Mutating a nanobody against a 6-phosphogluconate dehydrogenase family protein

The target is the NAD binding domain of a 6-phosphogluconate dehydrogenase family protein from Mycobacteriales.

Target sequence: MCVLGLGLIGGSIMRATAAAGREVFGYNRSVEGAHGARTEGFDASTDLSATLNRAADIEALIVLAVPMPALPNMLAHIRESAPTVR

Starting nanobody: QVQLQESGGGLVAAGGSLRLSCAASGNISRFASVGWYRQAPGKERELVASISRSGSTNYADSVKGRFTISRDNAKNTVYLAMASLKPEDTAVYYCAAARFKILLPGGEYLEVYHYWGQGTQVTVSS

Structure prediction before any mutation:
Amino acid sequence: MCVLGLGLIGGSIMRATAAAGREVFGYNRSVEGAHGARTEGFDASTDLSATLNRAADIEALIVLAVPMPALPNMLAHIRESAPTVR
Amino acid sequence: QVQLQESGGGLVAAGGSLRLSCAASGNISRFASVGWYRQAPGKERELVASISRSGSTNYADSVKGRFTISRDNAKNTVYLAMASLKPEDTAVYYCAAARFKILLPGGEYLEVYHYWGQGTQVTVSS
């Protein structure tokens, strides 16, 4: 599973997925959010393009876990972050 | 990085048929979806047809029963068979590919098309 947005909801999704024994990694725009997840032992990045490439390559479920007011900006960033294909 | 190249466009009389091809530079089975969009002069680009990695198809209402999307993974090619063409089908047709789809907070999926071809003109004369 790939979680985009590691606030309260995204962090809870990551913990629940890991507790179920499933592979999980995440993205957060802020260094602080990504660092917080990493200090809990989770795989988290601030690199959206790399995160999307990884999720596509392994066919991971991508879950958008941002609040509704943040959704338009996150979608705009996703549209600008074209994944590479090799 | 990814190149999509359309071919098969042209001028055809109303009621006629064309087959568009979209050749990809990469392995098309790695895309969540490949599809065809069209844009008529002065109009917004619209989805015509798409085919998912699993083979599920989706069509615009205006082309259902007349157009068929298919793919050949061995040739890295997606086809749009167009039959019973109408003057209203006149447009530039674009091949597009989405590498992934995203589960939105509301439970709907969103496909993000990052890769686009240059387009091929289809003109249907009355």

All structures and binding outcomes here are computed predictions, untested by experiment.

Q: Is the nanobody mutation pair Arg99Lys/Leu103Ile predicted to be affinity-enhancing, affinity-reducing or affinity-neutral?

A: Affinity-reducing, by prediction. In the starting design, our first baseline, CDR3 residue Arg99 forms a salt bridge with target Asp57, hydrogen-bonds to the backbone of target Thr84 and touches target Ala56, Pro83 and Val85. Binder Leu103 pairs its backbone with target Ile62 and Leu64. The variant cannot be placed reliably, so its contacts offer no explanation.

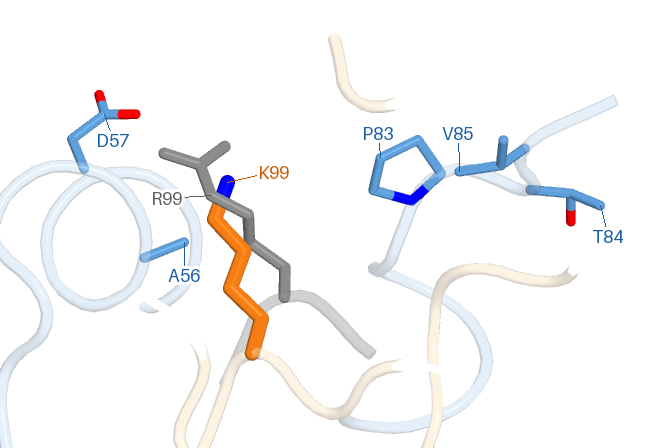
Arg99Lys near target Asp57, Pro83 and Val85, with the old side chain gray, the new one orange and target residues blue. These views use one predicted model apiece and draw its polar contacts as dashes; the text follows the consensus of the predictions, so the two can differ.

Q: Which is predicted to bind more tightly, the Arg30Ser/Phe31Leu variant or the baseline?

A: The baseline is. Its CDR1 uses Arg30 for a salt bridge with target Asp57 and Phe31 to cover target Val85. Neither smaller replacement keeps a steady contact, which probably outweighs the new contacts appearing in CDR3.

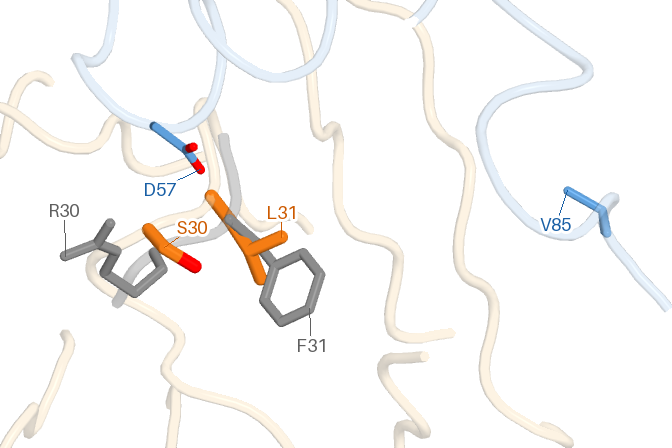
Arg30Ser/Phe31Leu beside target Asp57 and Val85.

Q: Does Arg99Lys/Leu103Phe improve predicted binding, or is it a liability?

A: It's a severe predicted liability, with no dependable pose. It differs from the first variant only at binder position 103, suggesting that an aromatic ring suits this spot beside target Val63 less than isoleucine does.

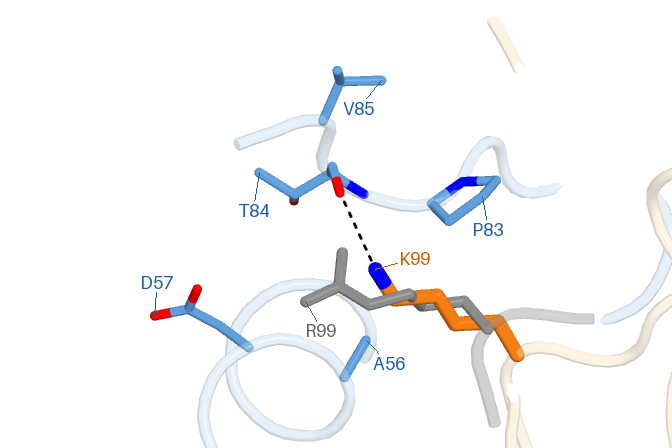
Arg99Lys with target Ala56, Asp57 and Pro83 to Val85.

Q: Would Arg99Thr/His114Asn disrupt binding?

A: No, it enhances predicted binding and becomes the baseline. Binder Thr99 gives up the salt bridge but still touches target Ala56 and Pro83. Later in CDR3, His114 bonded to the target backbone at Ile78 and Arg79, whereas Asn114 bonds at Ser81. Binder Arg30 also moves its salt bridge to target Glu59. Neither mutation can be credited alone.

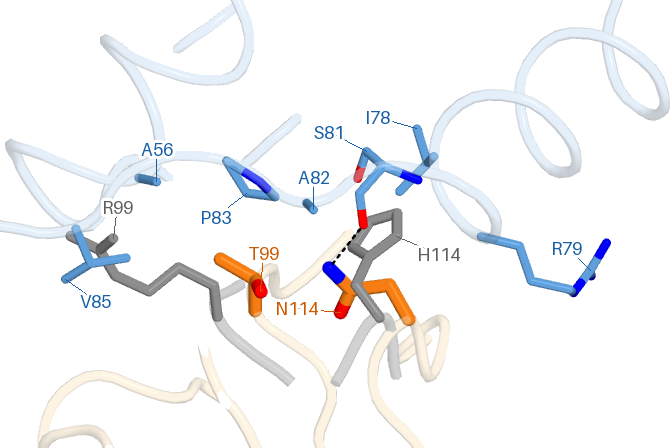
Arg99Thr/His114Asn among target Ala56, Arg79, Ser81 and Pro83.

Q: Can you tell whether Lys101Pro/Leu103Ile damages the interface?

A: It is predicted to benefit binding, and both mutations are kept. The backbone bonds to target Ile62 and Leu64 persist, and binder Ile103 touches target Leu61 as well as Val63. Proline and a branched side chain may steady this stretch of CDR3 in its bound shape.

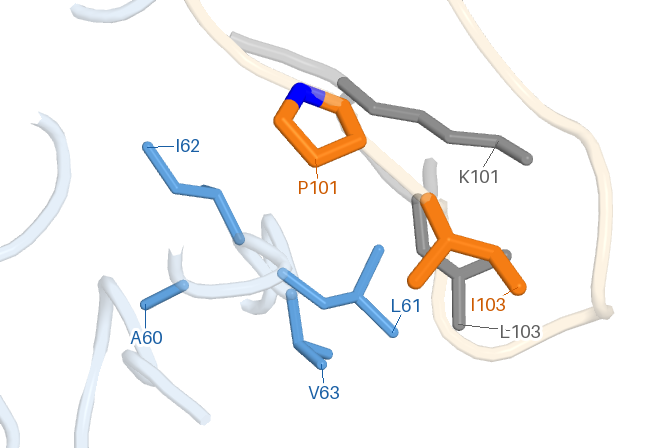
Lys101Pro/Leu103Ile along target Ala60 to Val63.

Q: How would you categorise Phe100Thr/Asn114Val: enhancing, reducing or neutral?

A: It greatly reduces predicted affinity. Binder Phe100 filled a hydrophobic pocket of target Leu52, Ala55, Ala56, Ile62, Ile78 and Pro83. The pose now shifts, putting Thr100 against target Glu59 and Ala60, and Val114 against target Leu52 and Ala56. Losing the ring plausibly removes an anchor, though the bond to target Ser81 goes too.

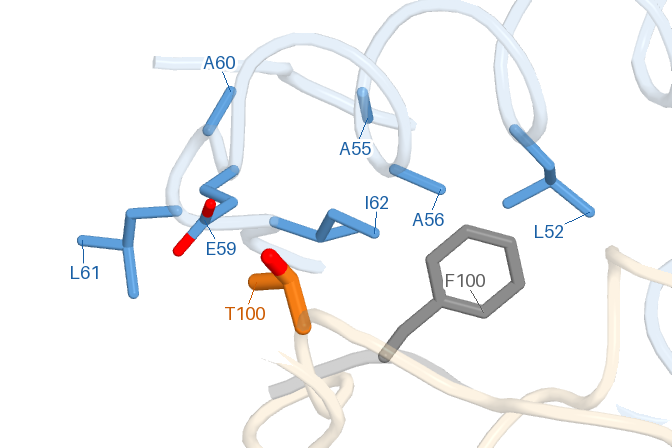
Phe100Thr with target Leu52, Ala56, Glu59, Ala60 and Ile62.

Q: Compare Ile103Val/Leu104Glu with the baseline: which binds more tightly?

A: Neither; they are predicted to be about equivalent, so the baseline stays. Binder Val103 keeps isoleucine's contacts. Leu104 rested on target Leu64, which Glu104 only grazes, suggesting that this contact matters little.

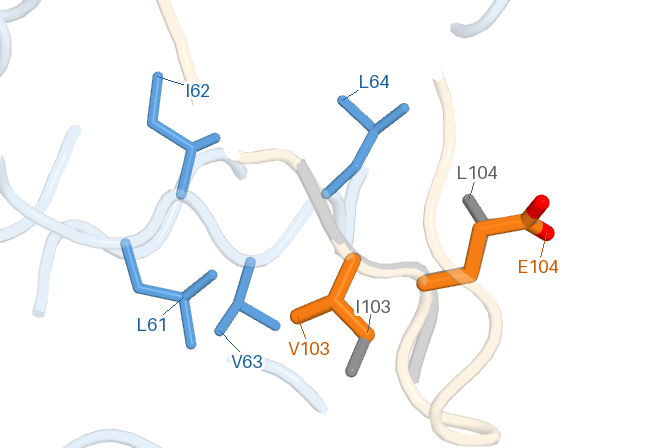
Ile103Val/Leu104Glu along target Leu61 to Leu64.

Q: Does Phe100Trp/Pro105Thr/Tyr115Ile improve binding, or is it a liability?

A: It improves predicted binding, and all three mutations carry forward. Binder Trp100 keeps the pocket contacts, reaches target Ser81 and hydrogen-bonds to the backbone of target Leu52, which a phenyl ring cannot do. Thr105, like the proline, touches target Ile9 and Ala65, while Ile115 loses tyrosine's hold on target Ala82 and Pro83. The trial isolates none of the three.

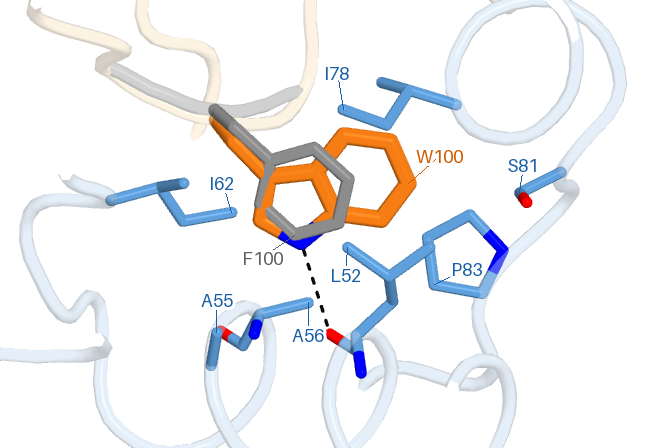
Phe100Trp among target Leu52, Ile62, Ile78, Ser81 and Pro83.

Q: Would Ile102Ser/Leu110Met disrupt binding?

A: Yes, predicted binding is badly disrupted. Binder Ile102 nestled among target Ile62, Leu64 and Ile78, whereas serine offers only a backbone bond to Ile62. Met110 preserves leucine's contact with target Leu75, so lost hydrophobic packing at 102 is the likelier cause.

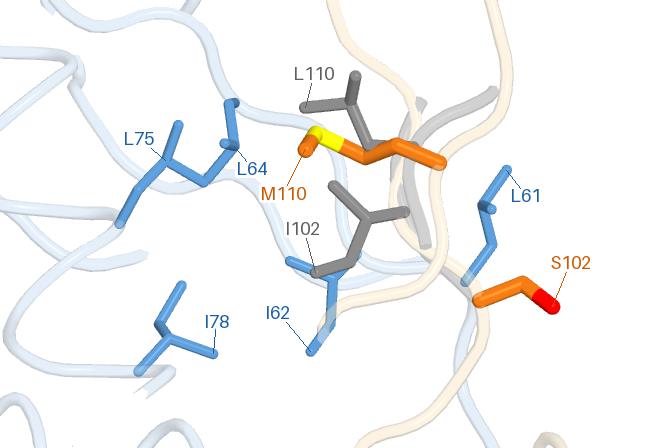
Ile102Ser/Leu110Met with target Ile62, Leu64, Leu75 and Ile78.

Q: Could you say whether Arg30Ser/Val112Ile/Asn114Ser damages the interface?

A: Yes, binding is expected to suffer greatly. Binder Arg30 had a salt bridge with target Glu59 and bonds to the target backbone at Ala56, Asp57 and Arg86, a network serine is probably too short to span. In CDR3, Val112 lay against target Ile78 and Arg79, and Asn114 bonded to target Ser81. Without a trustworthy pose, the blame cannot be divided.

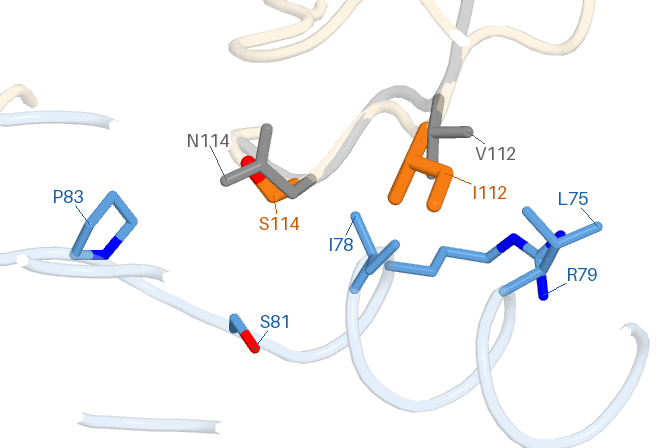
Val112Ile/Asn114Ser laid onto the baseline pose, near target Ile78, Arg79 and Ser81.

Q: Is Thr99Pro/Thr105Ile affinity-enhancing, affinity-reducing or affinity-neutral?

A: Strongly affinity-reducing, as modelled. Binder Pro99 still touches target Pro83, and Ile105 adds target Leu64 to the existing contacts with Ile9 and Ala65. These contacts do not explain the loss.

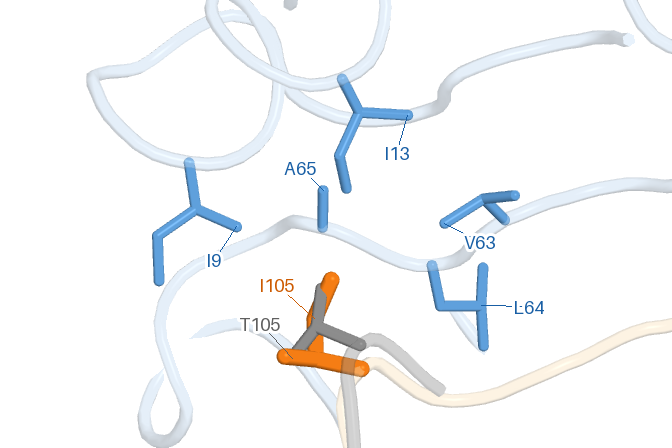
Thr105Ile near target Ile9, Leu64 and Ala65.

Q: Which binds more tightly, Arg30Lys/Val112Lys or the baseline?

A: The baseline, by a wide predicted margin. No convincing pose emerges. Lysine keeps the charge at binder position 30 but offers fewer hydrogen bonds than arginine. At 112 it would put a positive charge beside target Arg79 and hydrophobic Ile78. Either could hurt.

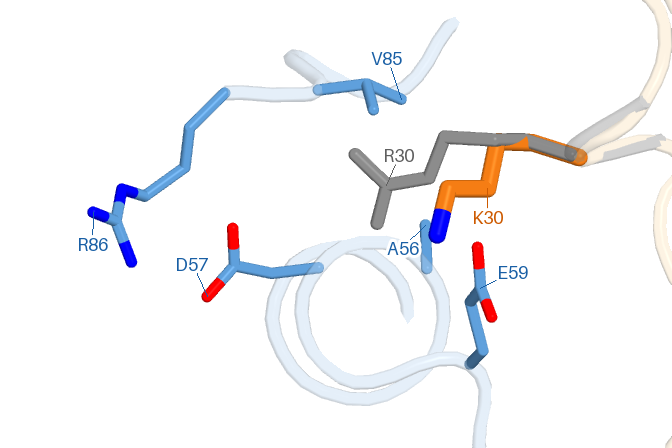
Arg30Lys laid onto the baseline pose, near target Asp57, Glu59 and Arg86.

Q: Is Trp100Phe/Asn114His an improvement or a liability?

A: It's a predicted liability. Both positions return to their starting residues. Binder His114 keeps asparagine's contacts and adds target Pro83, while Phe100 loses the bond to target Leu52 and the contact with target Ser81. This supports a preference for tryptophan without proving it.

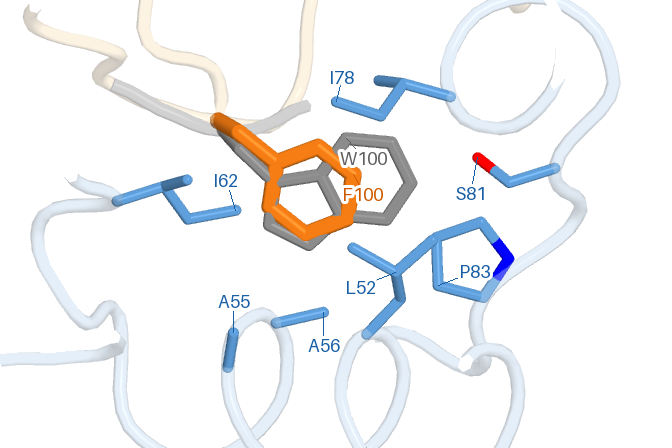
Trp100Phe among target Leu52, Ile62, Ile78 and Ser81.

Q: Would Pro101Met/Tyr109Leu disrupt binding?

A: Yes, severely, according to the prediction. Binder Pro101 sat against target Leu61 and paired with the backbone of target Ile62, while Tyr109 only brushed Leu61. The variant's placement is too uncertain to show why it suffers.

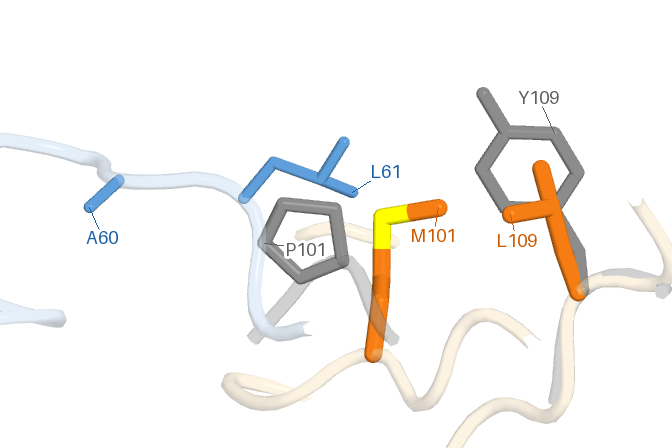
Pro101Met/Tyr109Leu laid onto the baseline pose, beside target Ala60 and Leu61.

Q: Can you tell whether Leu104Val/Tyr113Phe damages the interface?

A: Predicted binding holds about level, and the baseline stays. Binder Val104 loosens the contact with target Leu64, again at little apparent cost, and either ring at 113 hardly reaches target Arg79.

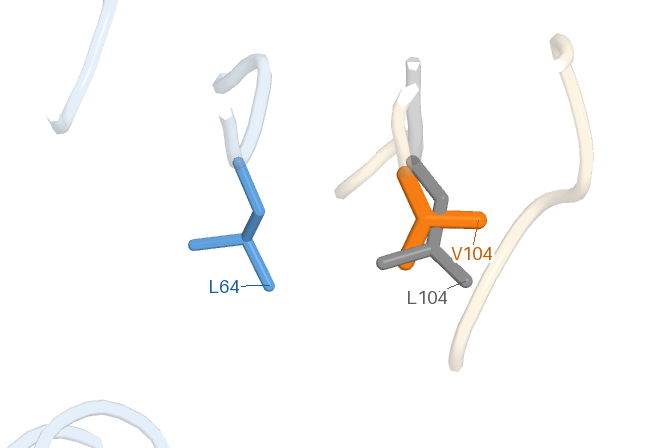
Leu104Val beside target Leu64.

Q: How would you categorise Arg30Tyr/Ile102Phe: enhancing, reducing or neutral?

A: It sharply reduces predicted affinity. Binder Tyr30 makes no lasting contact in place of arginine's network. Phe102 keeps isoleucine's partners and adds target Leu52. The lost network is a plausible cause, though the larger ring at 102 could also crowd the interface.

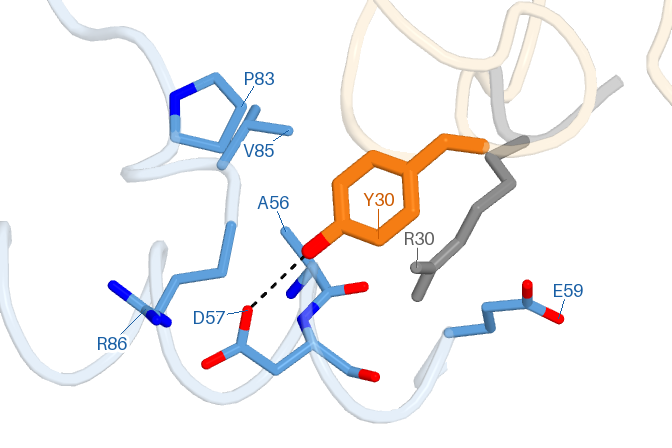
Arg30Tyr near target Ala56, Asp57, Glu59 and Arg86.

Q: Compare Thr105Met/Val112Lys with the baseline: which binds more tightly?

A: The baseline is predicted to bind far more tightly, and the variant has no reliable pose. Both trials containing Val112Lys fare badly, hinting that positive charge is unwelcome beside target Ile78 and Arg79. Methionine might also fit poorly where binder Thr105 met target Ile9 and Ala65.

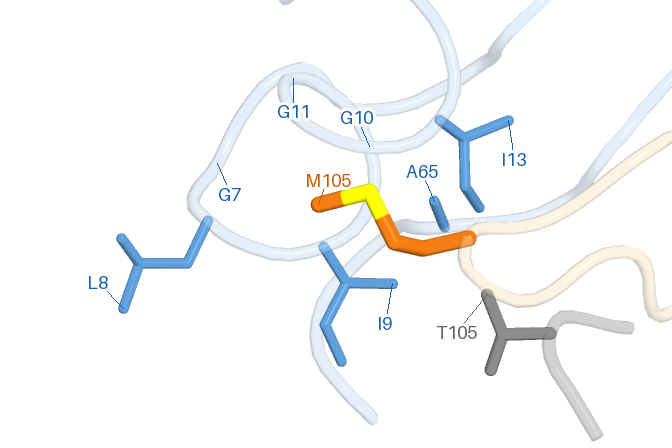
Thr105Met laid onto the baseline pose, near target Ile9, Ile13 and Ala65.

The best design carries Arg99Thr/Phe100Trp/Lys101Pro/Leu103Ile/Pro105Thr/His114Asn/Tyr115Ile. It is predicted to bind far better than the starting nanobody, with a confidently modelled interface.

Final sequence: QVQLQESGGGLVAAGGSLRLSCAASGNISRFASVGWYRQAPGKERELVASISRSGSTNYADSVKGRFTISRDNAKNTVYLAMASLKPEDTAVYYCAAATWPIILTGGEYLEVYNIWGQGTQVTVSS

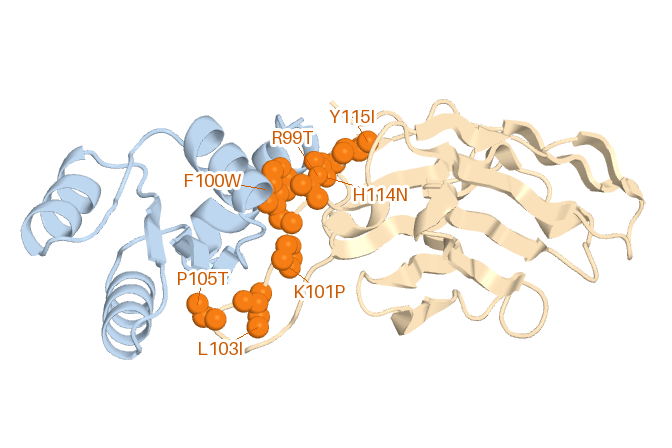
The final complex, with the target pale blue, the binder pale orange and side chains that differ from the start as orange spheres.

The predictions favor a largely hydrophobic CDR3 whose backbone, at Pro101 and Ile103, pairs with target Ile62 and Leu64. They favor a large aromatic at binder position 100, preferably tryptophan, isoleucine at 102, and isoleucine or valine at 103. Around this core, the favored design sets Thr99 against target Pro83, Leu110 against target Leu75, Val112 against target Ile78 and Asn114 against target Ser81, while CDR1 Arg30 engages target Glu59 and nearby backbone. Binder positions 104 and 113 look tolerant.

Because mutations came in groups, the warnings are inferences. The predictions disfavor replacing binder Arg30, small polar residues at 100 or 102, lysine at 99 or 112, and phenylalanine at 103. Less clearly, they also count against proline at 99, methionine at 101 and larger hydrophobic side chains at 105.